Engineer: The target is a bacterial DUF4258 domain-containing protein: MSGGEAQGERRLRITEAHLHPHLRTRMHQRGLTLEEIERVMNEGWEAPDAKPGTWGRVLVFPYGREWEGQYFEEKEVRVYYKLTPEGIVLLTAIARYGKGFLRREE

The starting nanobody, numbered sequentially along its chain, is: QVQLVESGGGLVQAGGSLRLSCAASGFKNRVEIMGWYRQAPGKQRELVAAISSSGREHYADFVKGRFTISRGNAKNTVYLQMNSLSVEDTAVYYCATLTLSRGTNKMKFYWGQGTQVTVSS

Analyst: All structures and outcomes here are computed predictions, with no experimental check.

Engineer: Binder K108, in CDR3, has no lasting contact with the target. Does K108→F gain or lose predicted affinity compared with the starting design?

Analyst: It gains predicted affinity and becomes the template, the design that mutations are made on. F108 rests against target R11, and the pose shifts, bringing binder R30 against target E106 and the binder's N105 backbone into a hydrogen bond with target N42. An aromatic ring probably suits the arginine better than another positive charge does.

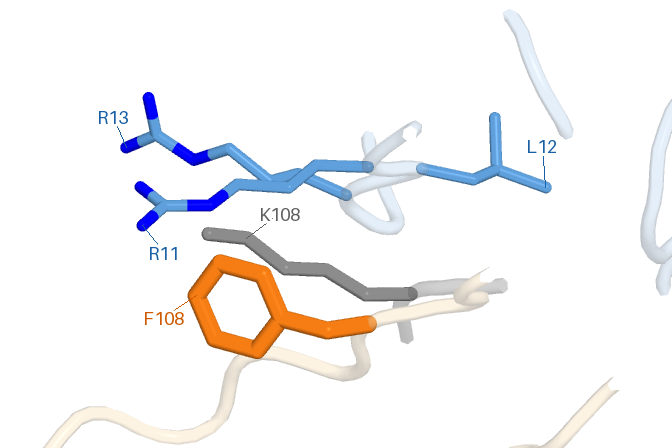
K108→F near target R11, L12 and R13, with the old binder laid onto the new pose, the old side chain gray, the new one orange and target residues blue. These views use one predicted model apiece and draw its polar contacts as dashes; the discussion ignores those that don't recur across predictions.

Engineer: Binder S52 in CDR2 hydrogen-bonds to target E46, while L100 in CDR3 grazes target M41, N42 and R57. Would S52→R + L100→A be expected to bind less well than the template?

Analyst: Yes, far less well in the prediction, so the template stays. No reliable binding arrangement emerges. Arginine may be too large for the serine's place, but this pair cannot separate the two effects.

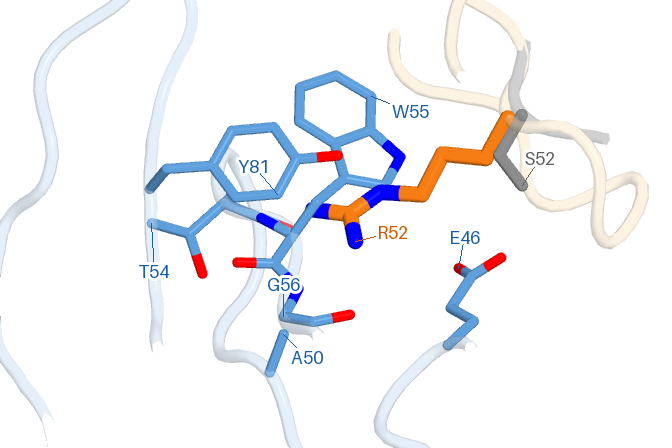
S52→R near target E46, W55 and Y81, with the variant laid onto the earlier pose.

Engineer: In CDR3, M107 lies against target I14, M41 and I88. Would M107→L strengthen the modelled grip?

Analyst: No, it weakens the modelled grip and is dropped. Leucine keeps target M41 and makes backbone hydrogen bonds with L12 and N42, but loses I14 and I88. Binder W111 also leaves target P85. In this template, methionine's longer reach may matter.

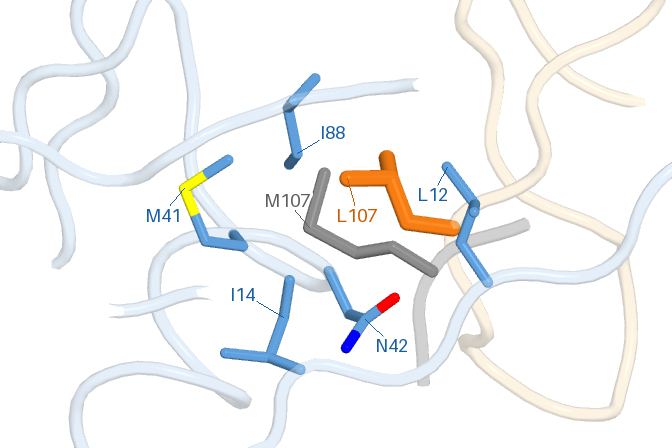
M107→L among target L12, I14, M41, N42 and I88.

Engineer: Also in CDR3, the S101 backbone hydrogen-bonds to target N42, and F109 touches target L12 and G87. Does S101→N + F109→I gain or lose predicted affinity?

Analyst: It loses a great deal of predicted affinity, and neither mutation is kept. The binder cannot be placed with confidence. Losing the aromatic ring is a plausible cause, though either change could be responsible.

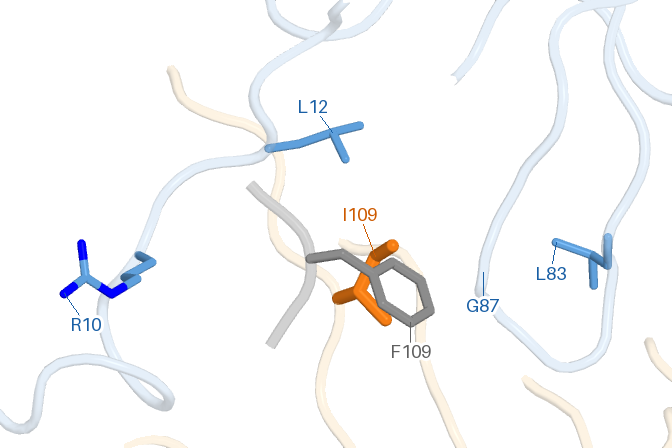
F109→I near target R10, L12, L83 and G87.

Engineer: R56 in CDR2 hydrogen-bonds to the backbone of target A50, K51 and T54, and leans on A50 and W55. Would R56→K be predicted to bind less well?

Analyst: No, predicted binding is about the same, and the template stays. Lysine keeps the bonds to target A50 and T54 and the W55 contact, though it loses K51. Either positive side chain can apparently serve these backbone oxygens.

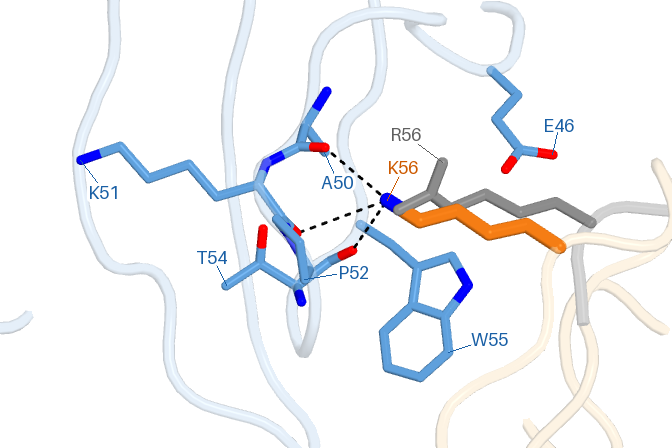
R56→K beside target A50, K51, T54 and W55.

Engineer: The template still has R56 on that target loop, and the backbone of CDR3's N105 bonds to target N42. Would R56→K + N105→K strengthen the computed grip?

Analyst: Yes, computed binding strengthens, and both mutations enter the template. K56 bonds to the backbone of target A50, K51 and T54, while K105 lies against target E43. Since R56→K alone changes little, the gain probably comes from K105, by itself or together with K56. A long, positive side chain is a reasonable partner for glutamate.

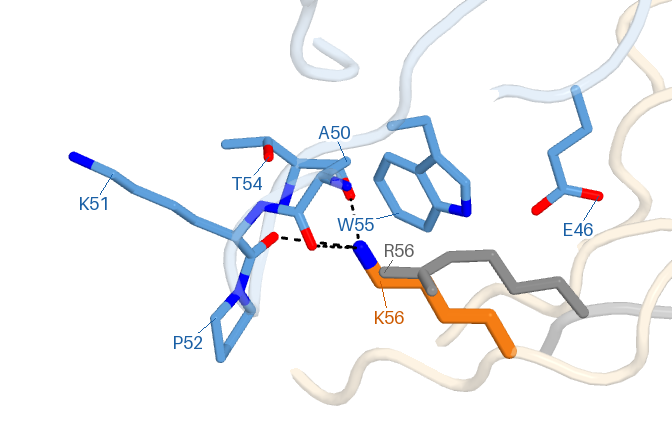
R56→K in the paired variant, beside target A50, K51, T54 and W55.

Engineer: S54 in CDR2 hydrogen-bonds to target E46 through both backbone and side chain. What does S54→T do to predicted affinity?

Analyst: Predicted affinity is conserved, and serine stays. Threonine keeps a hydroxyl bond to target E46 and trades the backbone bond for packing, which seems an even exchange.

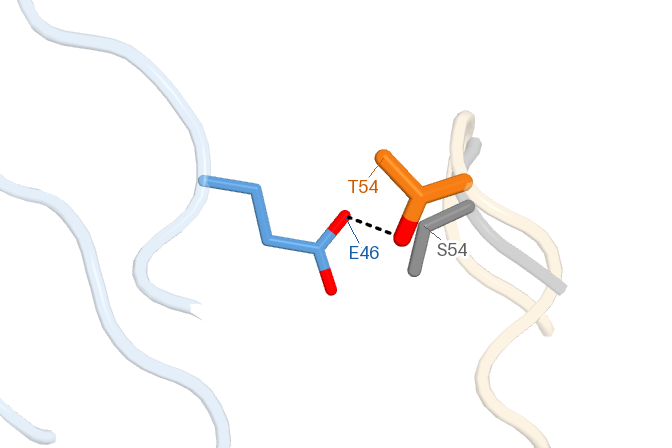
S54→T beside target E46.

Engineer: Binder F109 now pairs backbone to backbone with target R10. Would F109→Y be expected to bind less well?

Analyst: Yes, expected binding is far weaker, so phenylalanine stays. The variant has no dependable pose. Tyrosine adds only a hydroxyl, so the site may lack room or a polar partner for it.

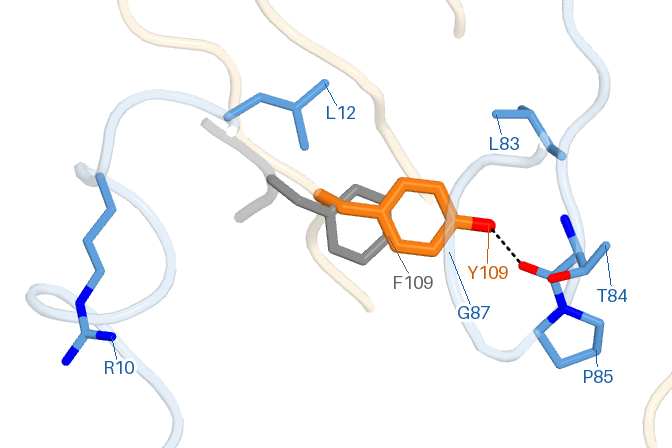
F109→Y near target R10, L12, L83, P85 and G87.

Engineer: Binder K56 bonds to the backbone of target A50, K51 and T54. Would reverting it, K56→R, tighten the modelled grip?

Analyst: No, modelled binding stays roughly where it is, and lysine remains. Arginine makes the same bonds and adds contact with target A50, apparently to little benefit.

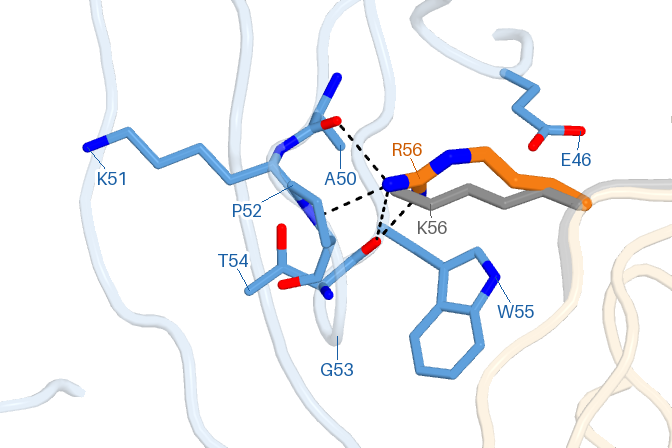
K56→R beside target A50, K51, T54 and W55.

Engineer: Binder K105 rests on target E43. Does K105→G gain or lose predicted affinity?

Analyst: Predicted affinity falls sharply, so lysine is kept. Glycine makes a backbone hydrogen bond to target N42 but gives up the E43 contact. Removing the side chain may also make CDR3 too flexible.

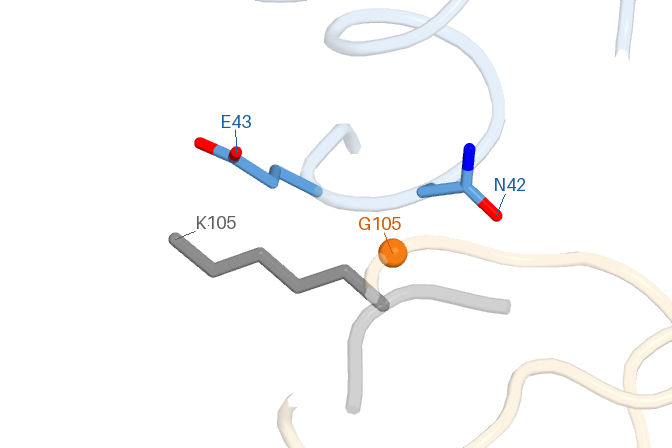
K105→G beside target N42 and E43.

Engineer: Binder S52 still hydrogen-bonds to target E46. Would S52→R alone be predicted to bind less well?

Analyst: Yes, it is predicted to bind far less well and is discarded. With no trustworthy pose, the reason is uncertain, but this mutation is damaging even without L100→A. Arginine could in principle pair with the glutamate, so its bulk is the likelier problem.

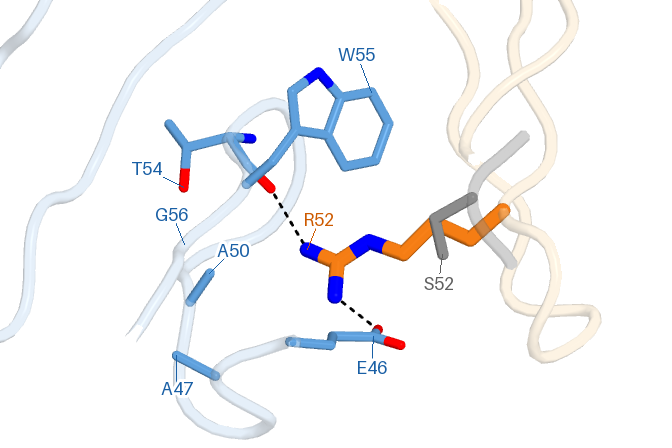
S52→R near target E46, A50, T54 and W55.

Engineer: K106 in CDR3 touches target R11, putting two positive charges close together. Would K106→L strengthen predicted binding?

Analyst: No, predicted binding hardly moves, and the template is unchanged. Leucine meets target R13 instead. Nearby, binder L98 gains target I88, while binder L100 and M107 lose contacts with target N42. Any relief from repulsion may be cancelled in that rearrangement.

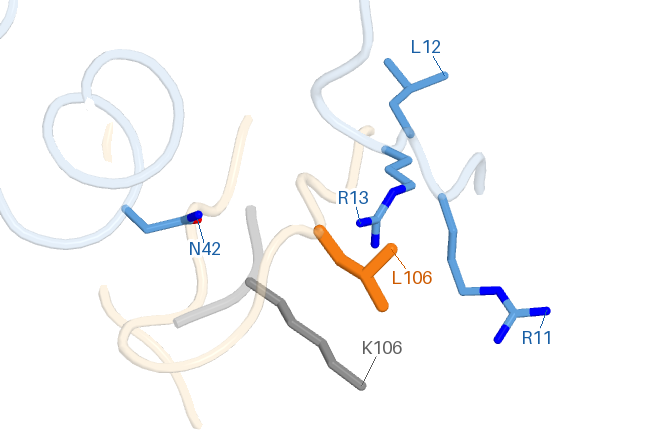
K106→L near target R11, L12, R13 and N42.

Engineer: Binder F109 has its backbone bond to target R10. Does F109→I alone raise or lower predicted affinity?

Analyst: It lowers predicted affinity greatly and is not kept. No convincing placement is found. Isoleucine is hydrophobic too, so, taken with the tyrosine result, this suggests a need for a flat ring without a polar tip.

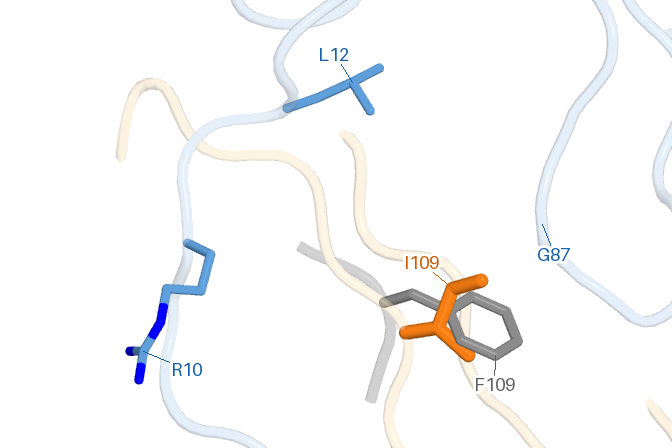
F109→I beside target R10, L12 and G87.

Engineer: Binder M107 now touches target L12 and R57, with backbone bonds to L12 and N42. Would M107→L be expected to bind less well than this template?

Analyst: No, it is expected to bind better, and it becomes the template. L107 keeps the backbone pairing with target L12 and nestles against L12 and M41, while binder L98 gains target I88. The same mutation is unfavorable before K56 and K105 arrive. With them present, methionine no longer reaches target I14, so leucine may have less to lose.

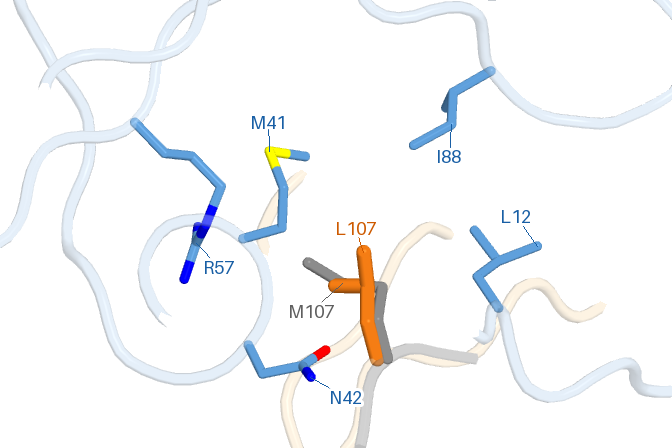
M107→L among target L12, M41, N42, R57 and I88.

Engineer: In CDR3, L98 contacts target Y81 and I88, and K105 contacts target E43. Would L98→V + K105→A strengthen the modelled grip?

Analyst: No, the modelled grip is much weaker, and both are dropped. Valine keeps target I88 but loses Y81, and alanine touches target E38 instead of E43. Shortening residue 105 may hurt, as the glycine variant suggests, but the share due to valine is unknown.

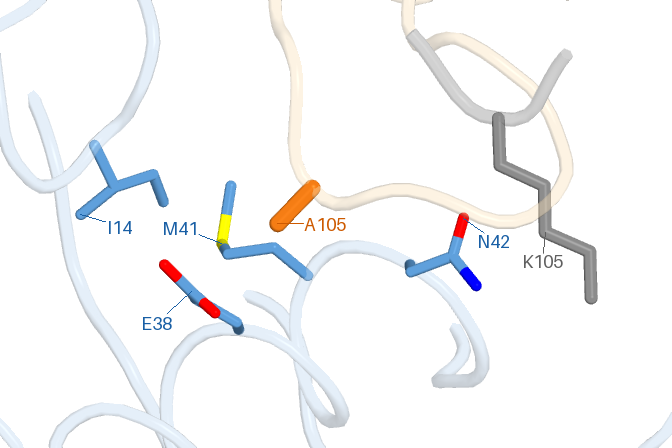
K105→A near target I14, E38, M41 and N42, with the old binder laid onto the new pose.

Engineer: Binder K56 now touches target W55 as well as bonding to the A50, K51 and T54 backbone. Does K56→R gain or lose predicted affinity here?

Analyst: It loses predicted affinity, so lysine stays. Arginine preserves those local contacts, but binder L98 leaves target I88 and binder K105 leaves target E43. Since the exchange is neutral in earlier templates, the cost may lie in how this version of CDR3 sits.

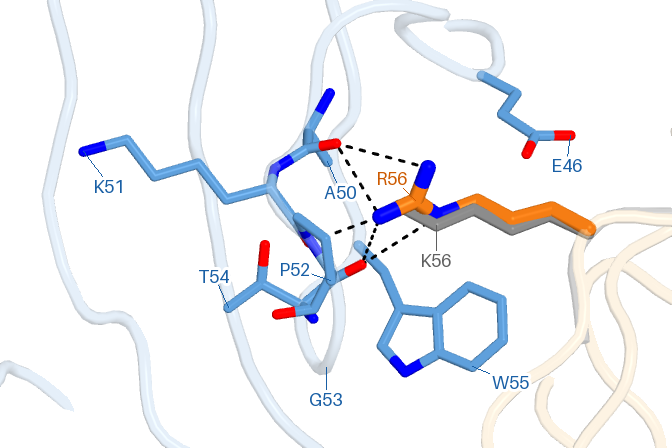
K56→R near target A50, K51, T54 and W55.

Engineer: T104 in CDR3 makes no persistent target contact. Would T104→V be predicted to bind less well?

Analyst: Yes, predicted binding is weaker, and threonine stays. Valine does not engage the target either, while binder V2 loses its backbone bond to target Q7 and binder K106 leaves target R11. Direct contacts do not explain the loss, though a change in loop shape might.

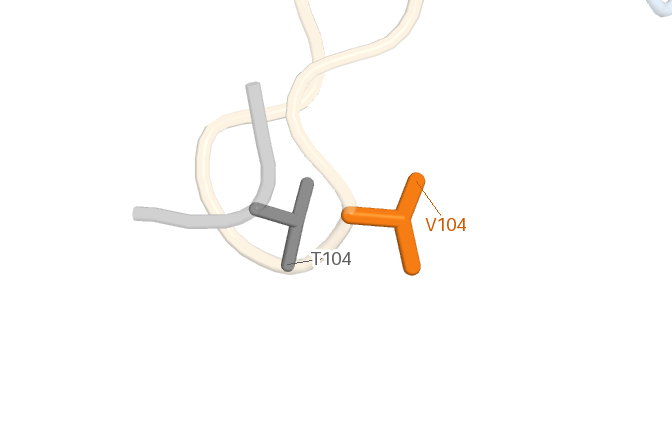
T104→V, with no target residue near enough to draw.

Engineer: Which design comes out best overall?

Analyst: The one carrying R56→K + N105→K + M107→L + K108→F: QVQLVESGGGLVQAGGSLRLSCAASGFKNRVEIMGWYRQAPGKQRELVAAISSSGKEHYADFVKGRFTISRGNAKNTVYLQMNSLSVEDTAVYYCATLTLSRGTKKLFFYWGQGTQVTVSS

It is predicted to bind far better than the starting design, with moderate confidence in the modelled interface.

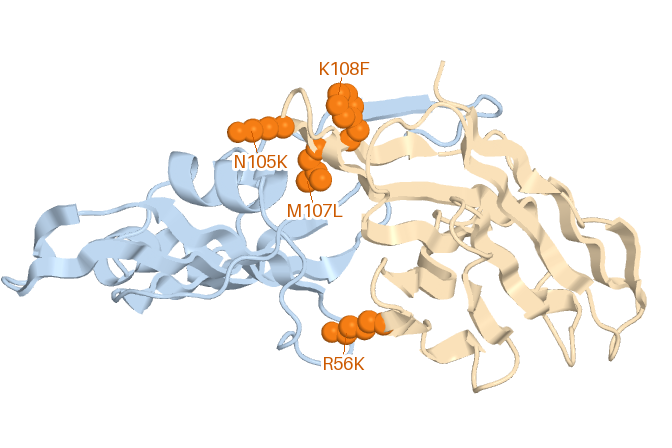
The final complex, with the target pale blue, the binder pale orange and side chains that differ from the start as orange spheres.

Engineer: What does this target want from a binder?

Analyst: The predictions favor a binder strand running along the target's, with L107, F109 and W111 pairing through their backbones with target L12, R10 and G8. They favor phenylalanine at binder 108 against target R11, and at 109 against target L12 and G87. Lysine suits binder 105 beside target E43, and leucine suits 107 once the binder has K56 and K105.

In CDR2, they favor small hydroxyl side chains facing target E46: serine at 52, and serine or threonine at 54. A positive residue at 56 bonds to the target backbone, with lysine preferred in the final design. Binder E32 forms a salt bridge with target R57, and binder I33 covers target W55, Y81 and L83, though no variant tests either.

The predictions argue against arginine at binder 52, isoleucine or tyrosine at 109, glycine at 105, valine at 104, and shortening 98 and 105 together. Even conservative exchanges at 56 and 107 depend on the rest of the binder, so they need judging afresh when the template changes.